The target is the small subunit of assimilatory nitrite reductase [NAD(P)H] from Paenibacillaceae: MLHPVAEQLVCFYEIGNIDDFPKKVGRVVCVEETEVALFRLDDDQFYAVANRNPHPRGGTLVDGIVSDLFLYDPLYDWKISLVDGTVQAPDRGQVEVYPVVVEGKTVKLGLPACDNFLS

The starting binder is a nanobody of 113 residues: EVQLVESGGGVVQPGGSLRLSCVASRINIEYSFMAWYRQTPGNQRDWLATIQVLDNTVYADSVKGRFTVSRDNAKNTVYLQMNSLRPEDTALYYCRDIVRQYWGQGTLVTVSS

Co-folded model of the target and the binder:
């Protein structure tokens, strides 16, 4: 049985079929005013980060190059962990990450702070 | 408010094993990425292992094969099983909800003879 306060729940939104997402090519996904850069790595492995470059000059992340579990941003060559959104030394920063679940062929994106307990 | 509380740290001899626990309150860990990190004095926190939704796990190369992350959703608890411990594993170990960016207070692991 679950014990959470509902404002801390994660809600999953269906965003497409696994076949809609080419491997190692970023895709922009927008759900509930949240713009996400989605990356499909190995077969069922997806990673999602906010599509906002943590660099002070800004920009997006979706056009970055993926190698192993890292995203190299398209503008400043910052190395960002897809697992936890941290910018790797010697640089510093953080980007939000979002859970992705694949059930069958359906890809779902999780967003925190959904209002599930009111329904 | 959200709380993550680690426990199970202590002193262990090289080659030994230890299991850490992280009990979460006011969030449901089943639908998040829960992770373990460690930190030595003067250094940044190092990512070790993550357990994702549907129990997919990912490990840093430095601990792969020795550490295992798992969880018990009924107890809202994440575990880190640490085997074949080395003096270099001595650190303060933190639990983190990556999605919501909450950290625990840490539990100290000391590996020494």
């Amino acid at each position: 049985m679950l014990h959470p306060v509902a404002e801390q729940l994660v809600c999953f939104y269906e965003i497409g079929n696994i076949d809609d997402f080419p491997k190692k090519v970023g895709r922009v996904v927008c759900v509930e005013e949240t713009e996400v850069a989605l990356f499909r790595l190995d077969d069922d492995q997806f990673y999602a980060v906010a599509n906002r470059n943590p660099h002070p000059r800004g920009g997006t992340l979706v056009d970055g190059i993926v190698s192993d579990l890292f995203l190299y941003d398209p503008l400043y060559d910052w190395k960002i962990s897809l697992v936890d959104g941290t910018v790797q030394a010697p640089d510093r920063g953080q980007v939000e990450v979002y859970p992705v679940v694949v059930e069958g062929k359906t890809v779902k994106l999780g967003l925190p702070a959904c209002d599930n307990f009111l329904s | 408010e959200v709380q993550l509380v680690e426990s199970g740290g202590g002193v262990v001899q090289p080659g030994g094993s230890l299991r850490l626990s992280c009990v979460a309150s006011r969030i449901n860990i089943e639908y998040s990425f829960m992770a373990w990190y460690r930190q030595t004095p003067g250094n940044q926190r190092d990512w070790l292992a993550t357990i994702q939704v549907l129990d997919n796990t990912v490990y840093a190369d430095s601990v792969k094969g020795r550490f295992t992350v798992s969880r018990d959703n009924a107890k809202n608890t994440v575990y880190l099983q640490m085997n074949s411990l080395r003096p270099e594993d001595t650190a303060l170990y933190y639990c983190r909800d990556i999605v919501r960016q909450y950290w625990g207070q840490g539990t100290l692991v000391t590996v020494s003879s």

The site is a patch of target strands and their adjoining loops, with residues numbered sequentially along each chain rather than by an antibody scheme. Much of it is nonpolar. Target Phe12, Pro99 and Val101 lie against the binder's Tyr31 and Phe33 in CDR1, Val53 and Leu54 in CDR2, and Val99 in CDR3, while target Val83 meets binder Trp47 and Thr50. Target Asp84 takes a hydrogen bond from framework Tyr37, forms a salt bridge with binder Arg96 and rests against binder Ile98. These structures and all the binding outcomes are computational estimates, and none has been measured.

Each candidate is made from the best design so far, the template, and compared with it.

After I98F, the binder is predicted to bind far more loosely. The CDR3 isoleucine sits against target Asp84, and with phenylalanine in its place the binder cannot be placed reliably on the target. A rigid ring may be hard to fit so close to the polar contacts around that aspartate. The starting design remains the template.

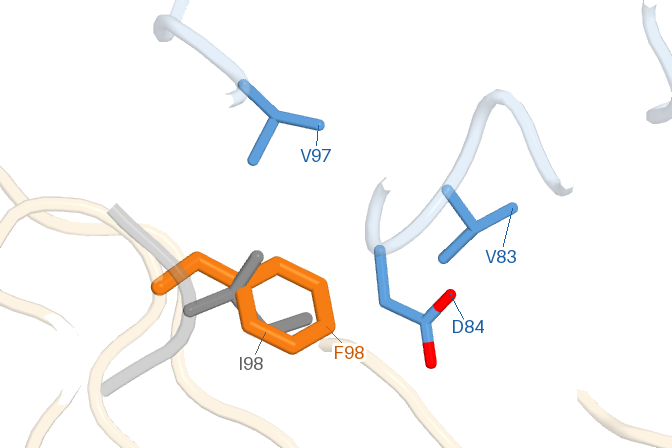
I98F, laid onto the earlier design's pose, with the old side chain in gray, the new one in orange and target Val83, Asp84 and Val97 in blue. The close-ups each come from a single predicted structure, whose polar contacts are dashed; some don't hold up in repeat predictions, and the text doesn't count them.

The candidate carrying N28I and L54Q is classed as affinity-enhancing in the prediction. In CDR1, Asn28 has no stable contact, and isoleucine only grazes target Leu9. In CDR2, glutamine keeps the leucine's packing against target Val101 and adds a hydrogen bond to the backbone of Val102. Binder Phe33 also gains target Val97, and binder Tyr102 bonds to target Gln8. An amide suits an exposed strand backbone, but neither change is tested alone, so neither can take the credit. Both enter the template.

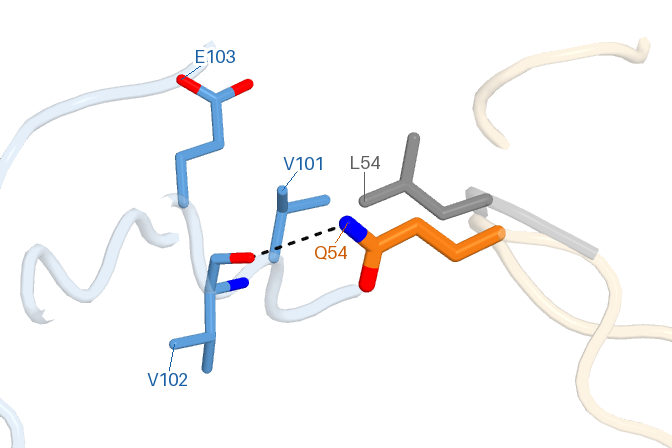
L54Q beside target Val101, Val102 and Glu103.

With V58I installed, the nanobody is expected to prove a roughly equivalent binder. The CDR2 valine brushes target Tyr47, Leu69 and Val83, whereas isoleucine, one carbon larger, settles against Tyr47 and Val83. Binder Tyr31 and Phe33 also pick up target Val10 and Tyr98, respectively. The extra packing brings no clear advantage, and the template keeps valine.

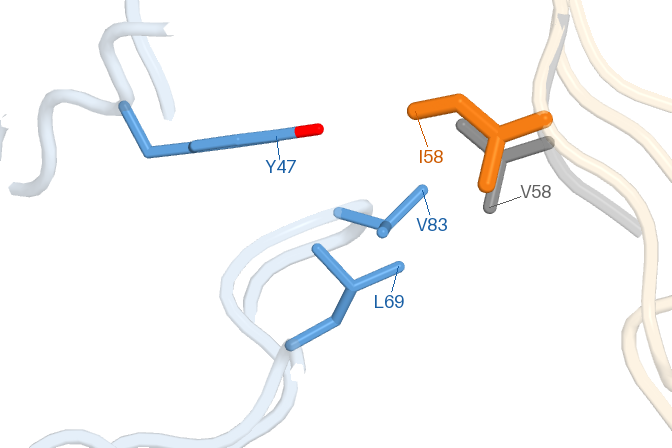
V58I among target Tyr47, Leu69 and Val83.

The complex between the target and the Q52I variant is modelled as far weaker than the template's. Gln52, in CDR2, only skims target Tyr47, yet the isoleucine candidate has no dependable binding pose. So light a contact does not explain the loss, though a branched, nonpolar side chain may be a poor match for this spot.

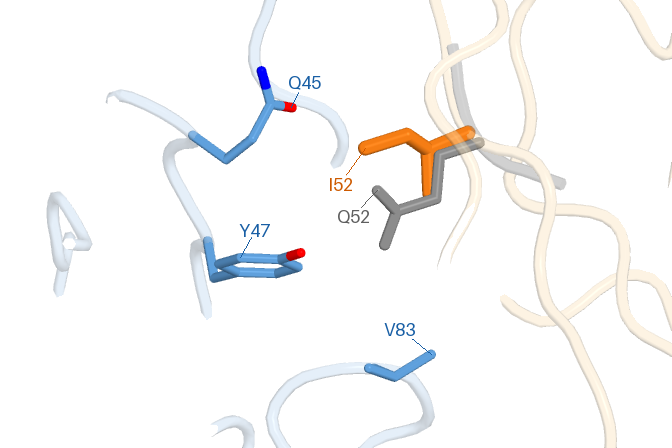
Q52I with target Gln45, Tyr47 and Val83.

Making V53F and V58Y together produces far looser predicted binding than the template shows. Binder Val53 rests on target Val101, and binder Val58 lightly touches target Tyr47, Leu69 and Val83. With both enlarged to aromatics, no convincing complex emerges. Crowding along CDR2 is plausible, but either change or both could be responsible.

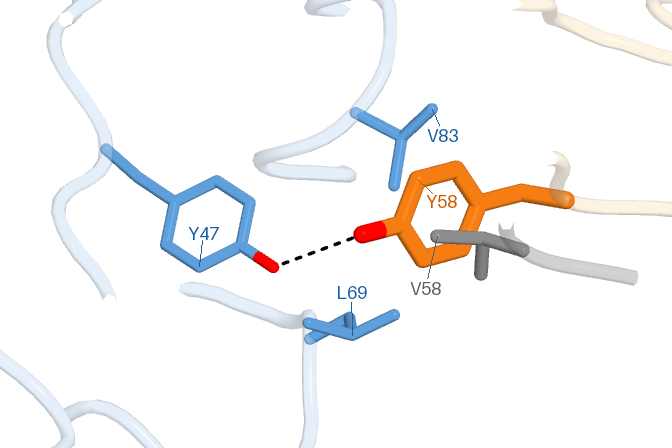
V58Y with target Tyr47, Leu69 and Val83.

After Y31F, the binder is predicted to bind much as before. This CDR1 ring lies against target Phe12 with or without its hydroxyl, which suggests that the contact depends on the aromatic surface and gains little from the polar tip. Tyrosine stays in the template.

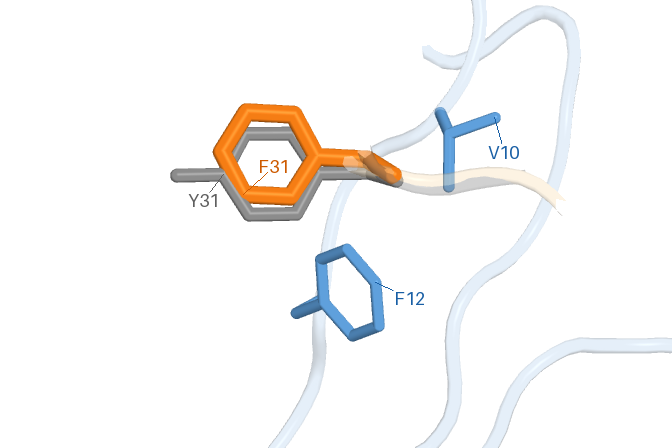
Y31F next to target Val10 and Phe12.

The I98Y candidate is computed to be strongly affinity-reducing. In this template, binder Ile98 contacts both Asp84 and Val97 of the target, while the tyrosine variant finds no well-defined position. As with phenylalanine, the likely difficulty is a broad, flat ring replacing a compact, branched side chain.

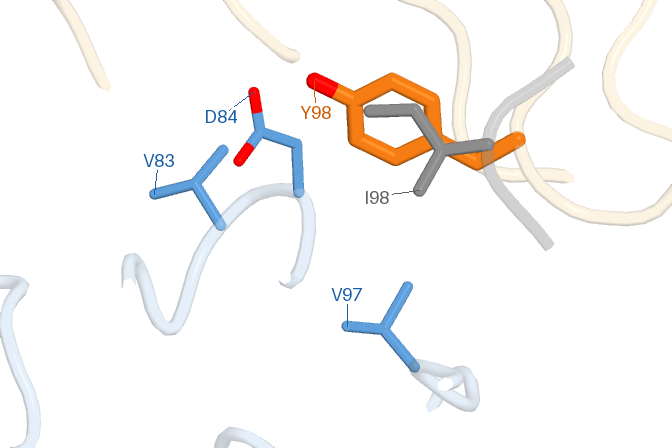
I98Y near target Val83, Asp84 and Val97.

With I98M installed, the nanobody is expected to be a far inferior binder. Methionine still reaches target Asp84 but gives up Val97. Binder Arg100 and Tyr102 lose their hydrogen bonds to target Gln8, despite new packing elsewhere on target Tyr98 and Val10. Since methionine is nonpolar and flexible, isoleucine's shape seems to matter beyond its hydrophobicity.

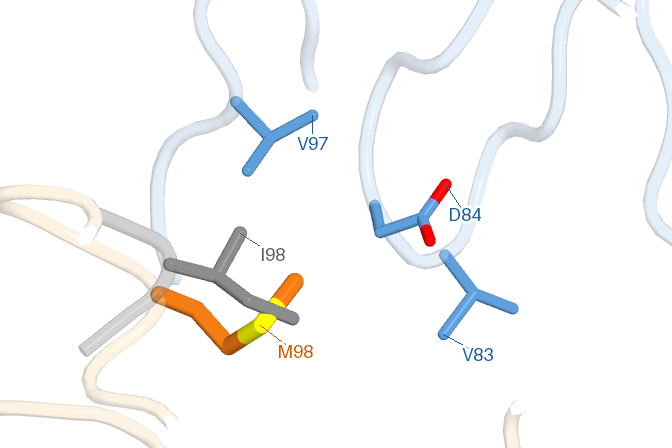
I98M alongside target Val83, Asp84 and Val97.

The Q101G variant is predicted to hold the target less tightly than the template does. Gln101 in CDR3 makes only glancing contact with target Gln94 and Glu96, and glycine makes none that persists. Binder Phe33 also loses target Val97, and binder Val99 loses target Pro112. The glutamine may help set the loop's conformation, which would give it more influence than its own contacts suggest.

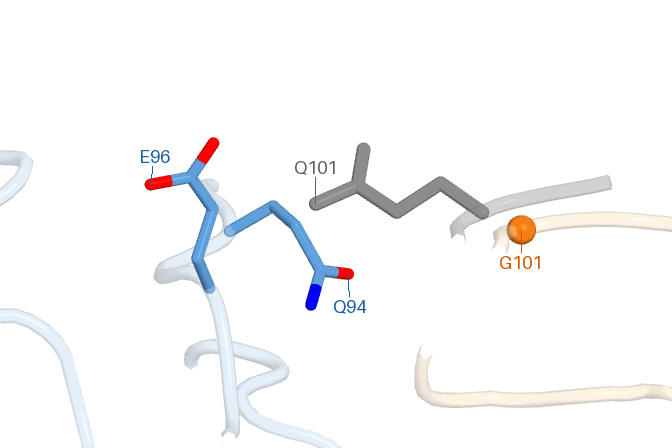
Q101G with target Gln94 and Glu96.

Q52R, set against the template, produces far tighter predicted binding. Where glutamine hardly reaches target Tyr47, arginine lies against it and donates a hydrogen bond to the backbone of target Phe46. Binder Phe33 and Val58 gain packing on target Tyr98 and Val83, respectively, although binder Arg100 loses its packing on target Gln8. Arginine's length probably lets it span the gap and deliver a donor to the strand. This candidate becomes the template.

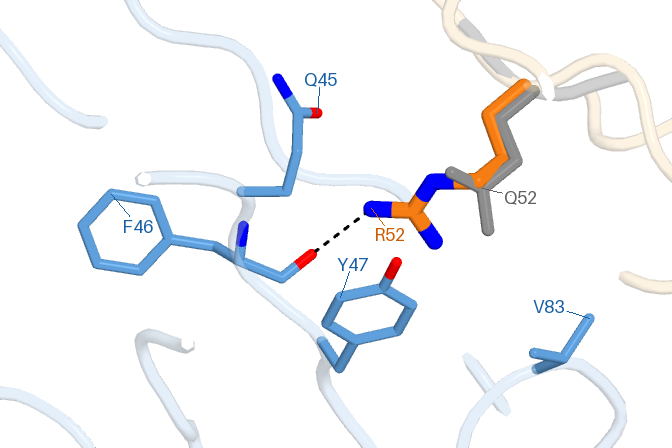
Q52R with target Gln45, Phe46, Tyr47 and Val83.

After Q101L, the binder is expected to bind more loosely. Leucine makes firmer contact with target Gln94 than glutamine does, and binder Tyr31 gains target Val10. However, binder Phe33 comes off target Val97, and binder Val58 off target Leu69 and Val83. Taken with the glycine result, this suggests that glutamine suits these polar neighbours and helps seat the rest of the interface.

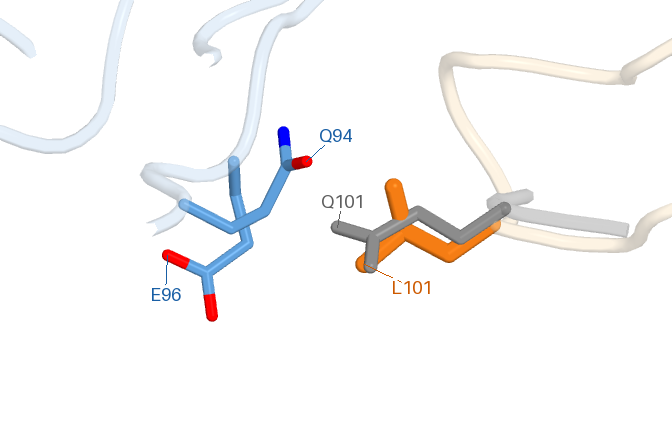
Q101L beside target Gln94 and Glu96.

For R52N, the predicted effect is a large reduction in affinity. Asparagine just brushes target Gln45, giving up the arginine's bond to the Phe46 backbone and its packing on Tyr47. Other binder residues lose contacts with target Val83, Tyr98 and Pro99, though binder Ile98 gains target Val97. Polarity without reach is apparently not enough.

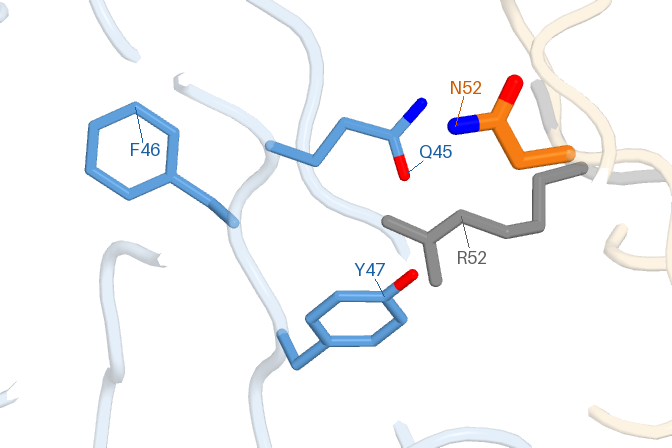
R52N facing target Gln45, Phe46 and Tyr47.

With V58W in place, the nanobody is predicted to be a much poorer binder. The valine now nestles against target Leu69 and Val83, while tryptophan leaves the binding mode unresolved. Isoleucine is tolerated here on an earlier template, so there may be room for an extra carbon but not for an indole.

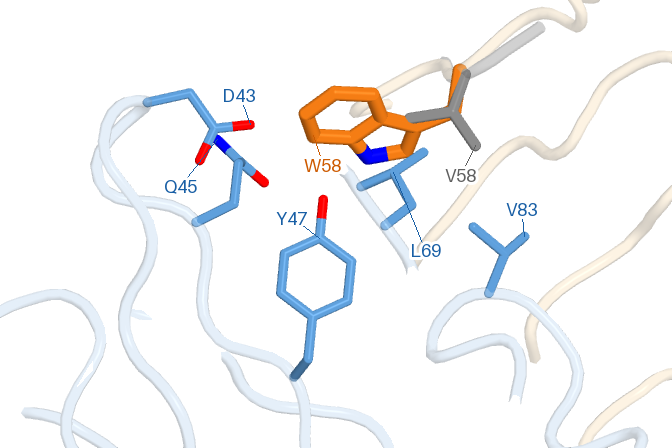
V58W among target Asp43, Gln45, Tyr47, Leu69 and Val83.

The complex between the target and the V99G variant is computed to be far less tight than the template's. This CDR3 valine sits against target Pro99 and Pro112, and glycine holds on to neither. Packing by binder Phe33, Val53 and Val58 also recedes, despite new contacts with target Tyr47 and Gln8. Proline rings offer nonpolar surface, and leaving it uncovered while making the loop more flexible is a likely cause.

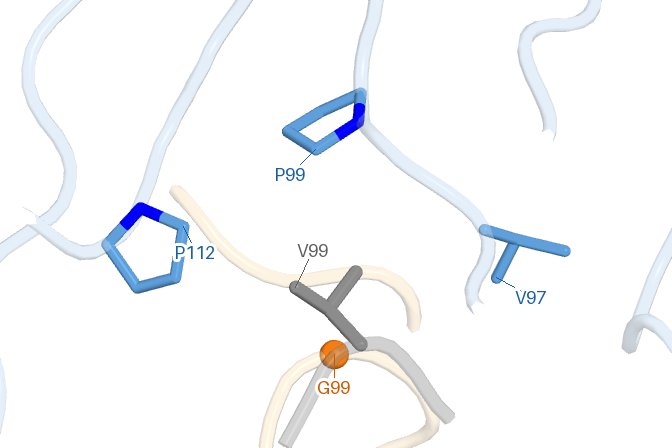
V99G with target Val97, Pro99 and Pro112.

F33N, compared with the template, produces tighter predicted binding. The CDR1 phenylalanine covers target Val97, Tyr98 and Pro99, whereas asparagine only grazes Val97 and Pro99. The gains appear elsewhere: binder Arg52 adds hydrogen bonds to target Gln45 and Tyr47, and binder Ile98 packs against target Val97. Removing the ring may let its neighbours settle more favorably, even at the cost of direct contact. The change is carried into the template.

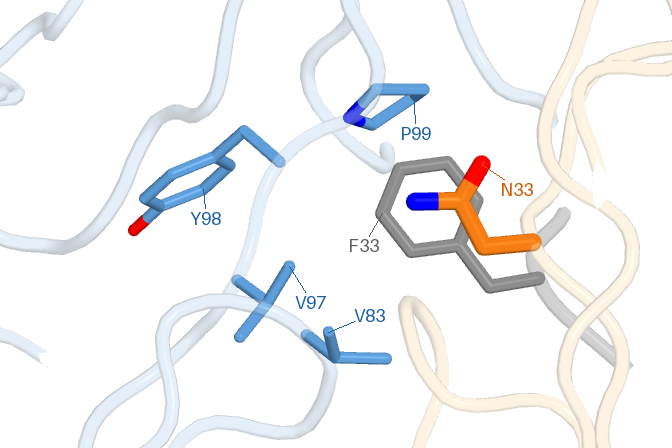
F33N near target Val83, Val97, Tyr98 and Pro99.

After R52T, the binder is predicted to bind more loosely. Arginine's bonds to target Gln45, Tyr47 and the Phe46 backbone disappear along with its packing, and threonine makes no lasting contact. Binder Gln54 gains packing on target Val102, evidently too little to compensate. Again, a short side chain seems unable to reach this strand.

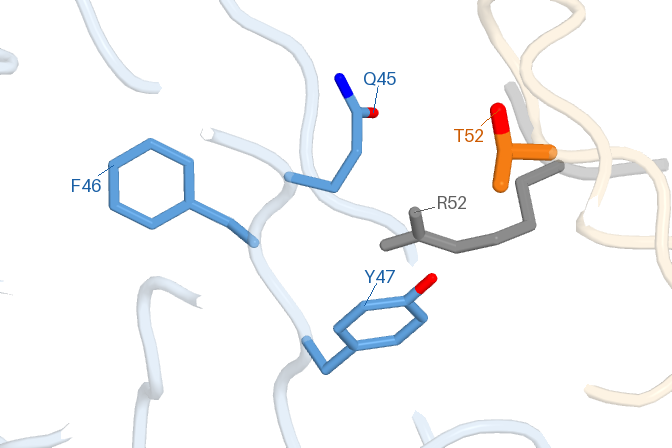
R52T beside target Gln45, Phe46 and Tyr47.

I98Y, now made on the template carrying Arg52 and Asn33, is classed as affinity-reducing in the prediction. This time the tyrosine finds a place against target Asp84 and Val97, as isoleucine does. Binder Tyr31 and Val99 gain target Val10, but binder Arg100 loses its bond to the backbone of target Gln8. The ring may be accommodated only by disturbing the rest of CDR3.

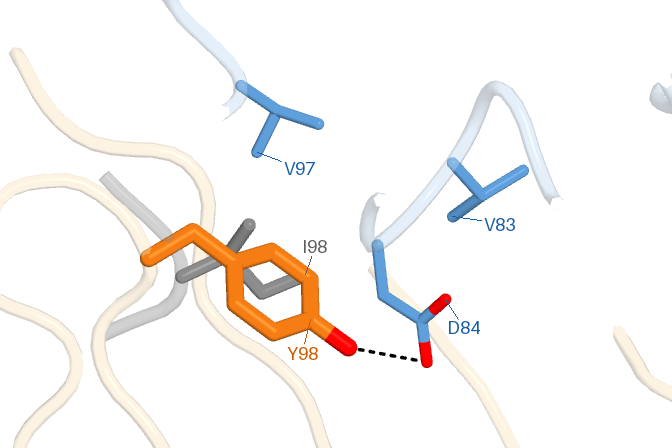
I98Y with target Val83, Asp84 and Val97.

With V53Y installed, the nanobody is expected to prove an inferior binder. Valine touches both Pro99 and Val101 of the target, while tyrosine keeps only Val101. Its CDR2 neighbours suffer too: Arg52 loses its hydrogen bond to target Tyr47, and Gln54 loses both its packing on target Val101 and its bond to the Val102 backbone. The larger side chain probably displaces the loop.

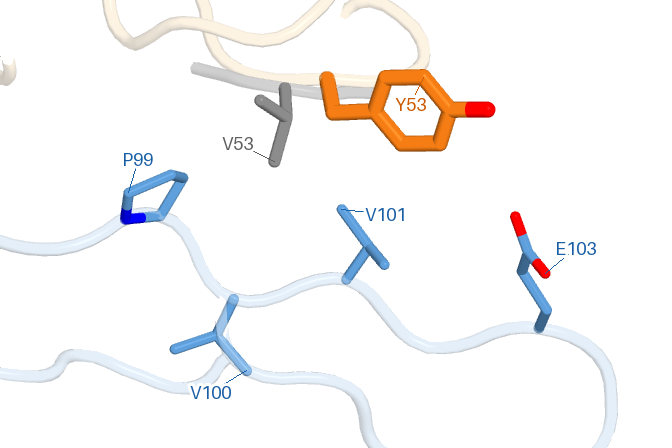
V53Y along target Pro99, Val100, Val101 and Glu103.

The best design overall carries N28I, F33N, Q52R and L54Q. Its interface is modelled with confidence, and it is predicted to bind far better than the starting nanobody.

Its sequence is: EVQLVESGGGVVQPGGSLRLSCVASRIIIEYSNMAWYRQTPGNQRDWLATIRVQDNTVYADSVKGRFTVSRDNAKNTVYLQMNSLRPEDTALYYCRDIVRQYWGQGTLVTVSS

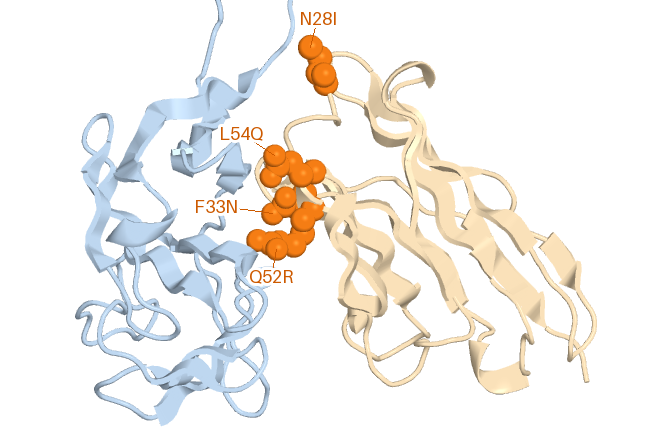
The whole final complex, with the target in pale blue, the binder in pale orange and the side chains that differ from the start as orange spheres.

For this target, the predictions favor compact nonpolar side chains on the hydrophobic patches, flanked by long polar ones that reach the target's backbone. The clearest preference is for arginine at binder position 52, engaging target Gln45, Phe46 and Tyr47. Binder Gln54 bonds to the backbone of target Val102, although its benefit cannot be separated from that of binder Ile28, and binder Arg100 bonds to the backbone of target Gln8.

The favored packing puts binder Ile98 on target Asp84 and Val97, binder Val99 on target Pro99 and Pro112, binder Val53 on target Pro99 and Val101, and valine or isoleucine at binder position 58 by target Val83. Either tyrosine or phenylalanine serves at binder position 31 against target Phe12. Binder Tyr37, Trp47 and Thr50 keep their contacts with target Val83 and Asp84, though no candidate tests them. Asparagine is preferred to phenylalanine at binder position 33, and glutamine to glycine or leucine at 101.

On the binder, the predictions argue against shorter side chains at 52, aromatics or methionine at 98, bulky rings at 53 and 58, and glycine at 99. More contact at one position does not reliably improve predicted affinity, so each change is best judged by what it does to the whole interface.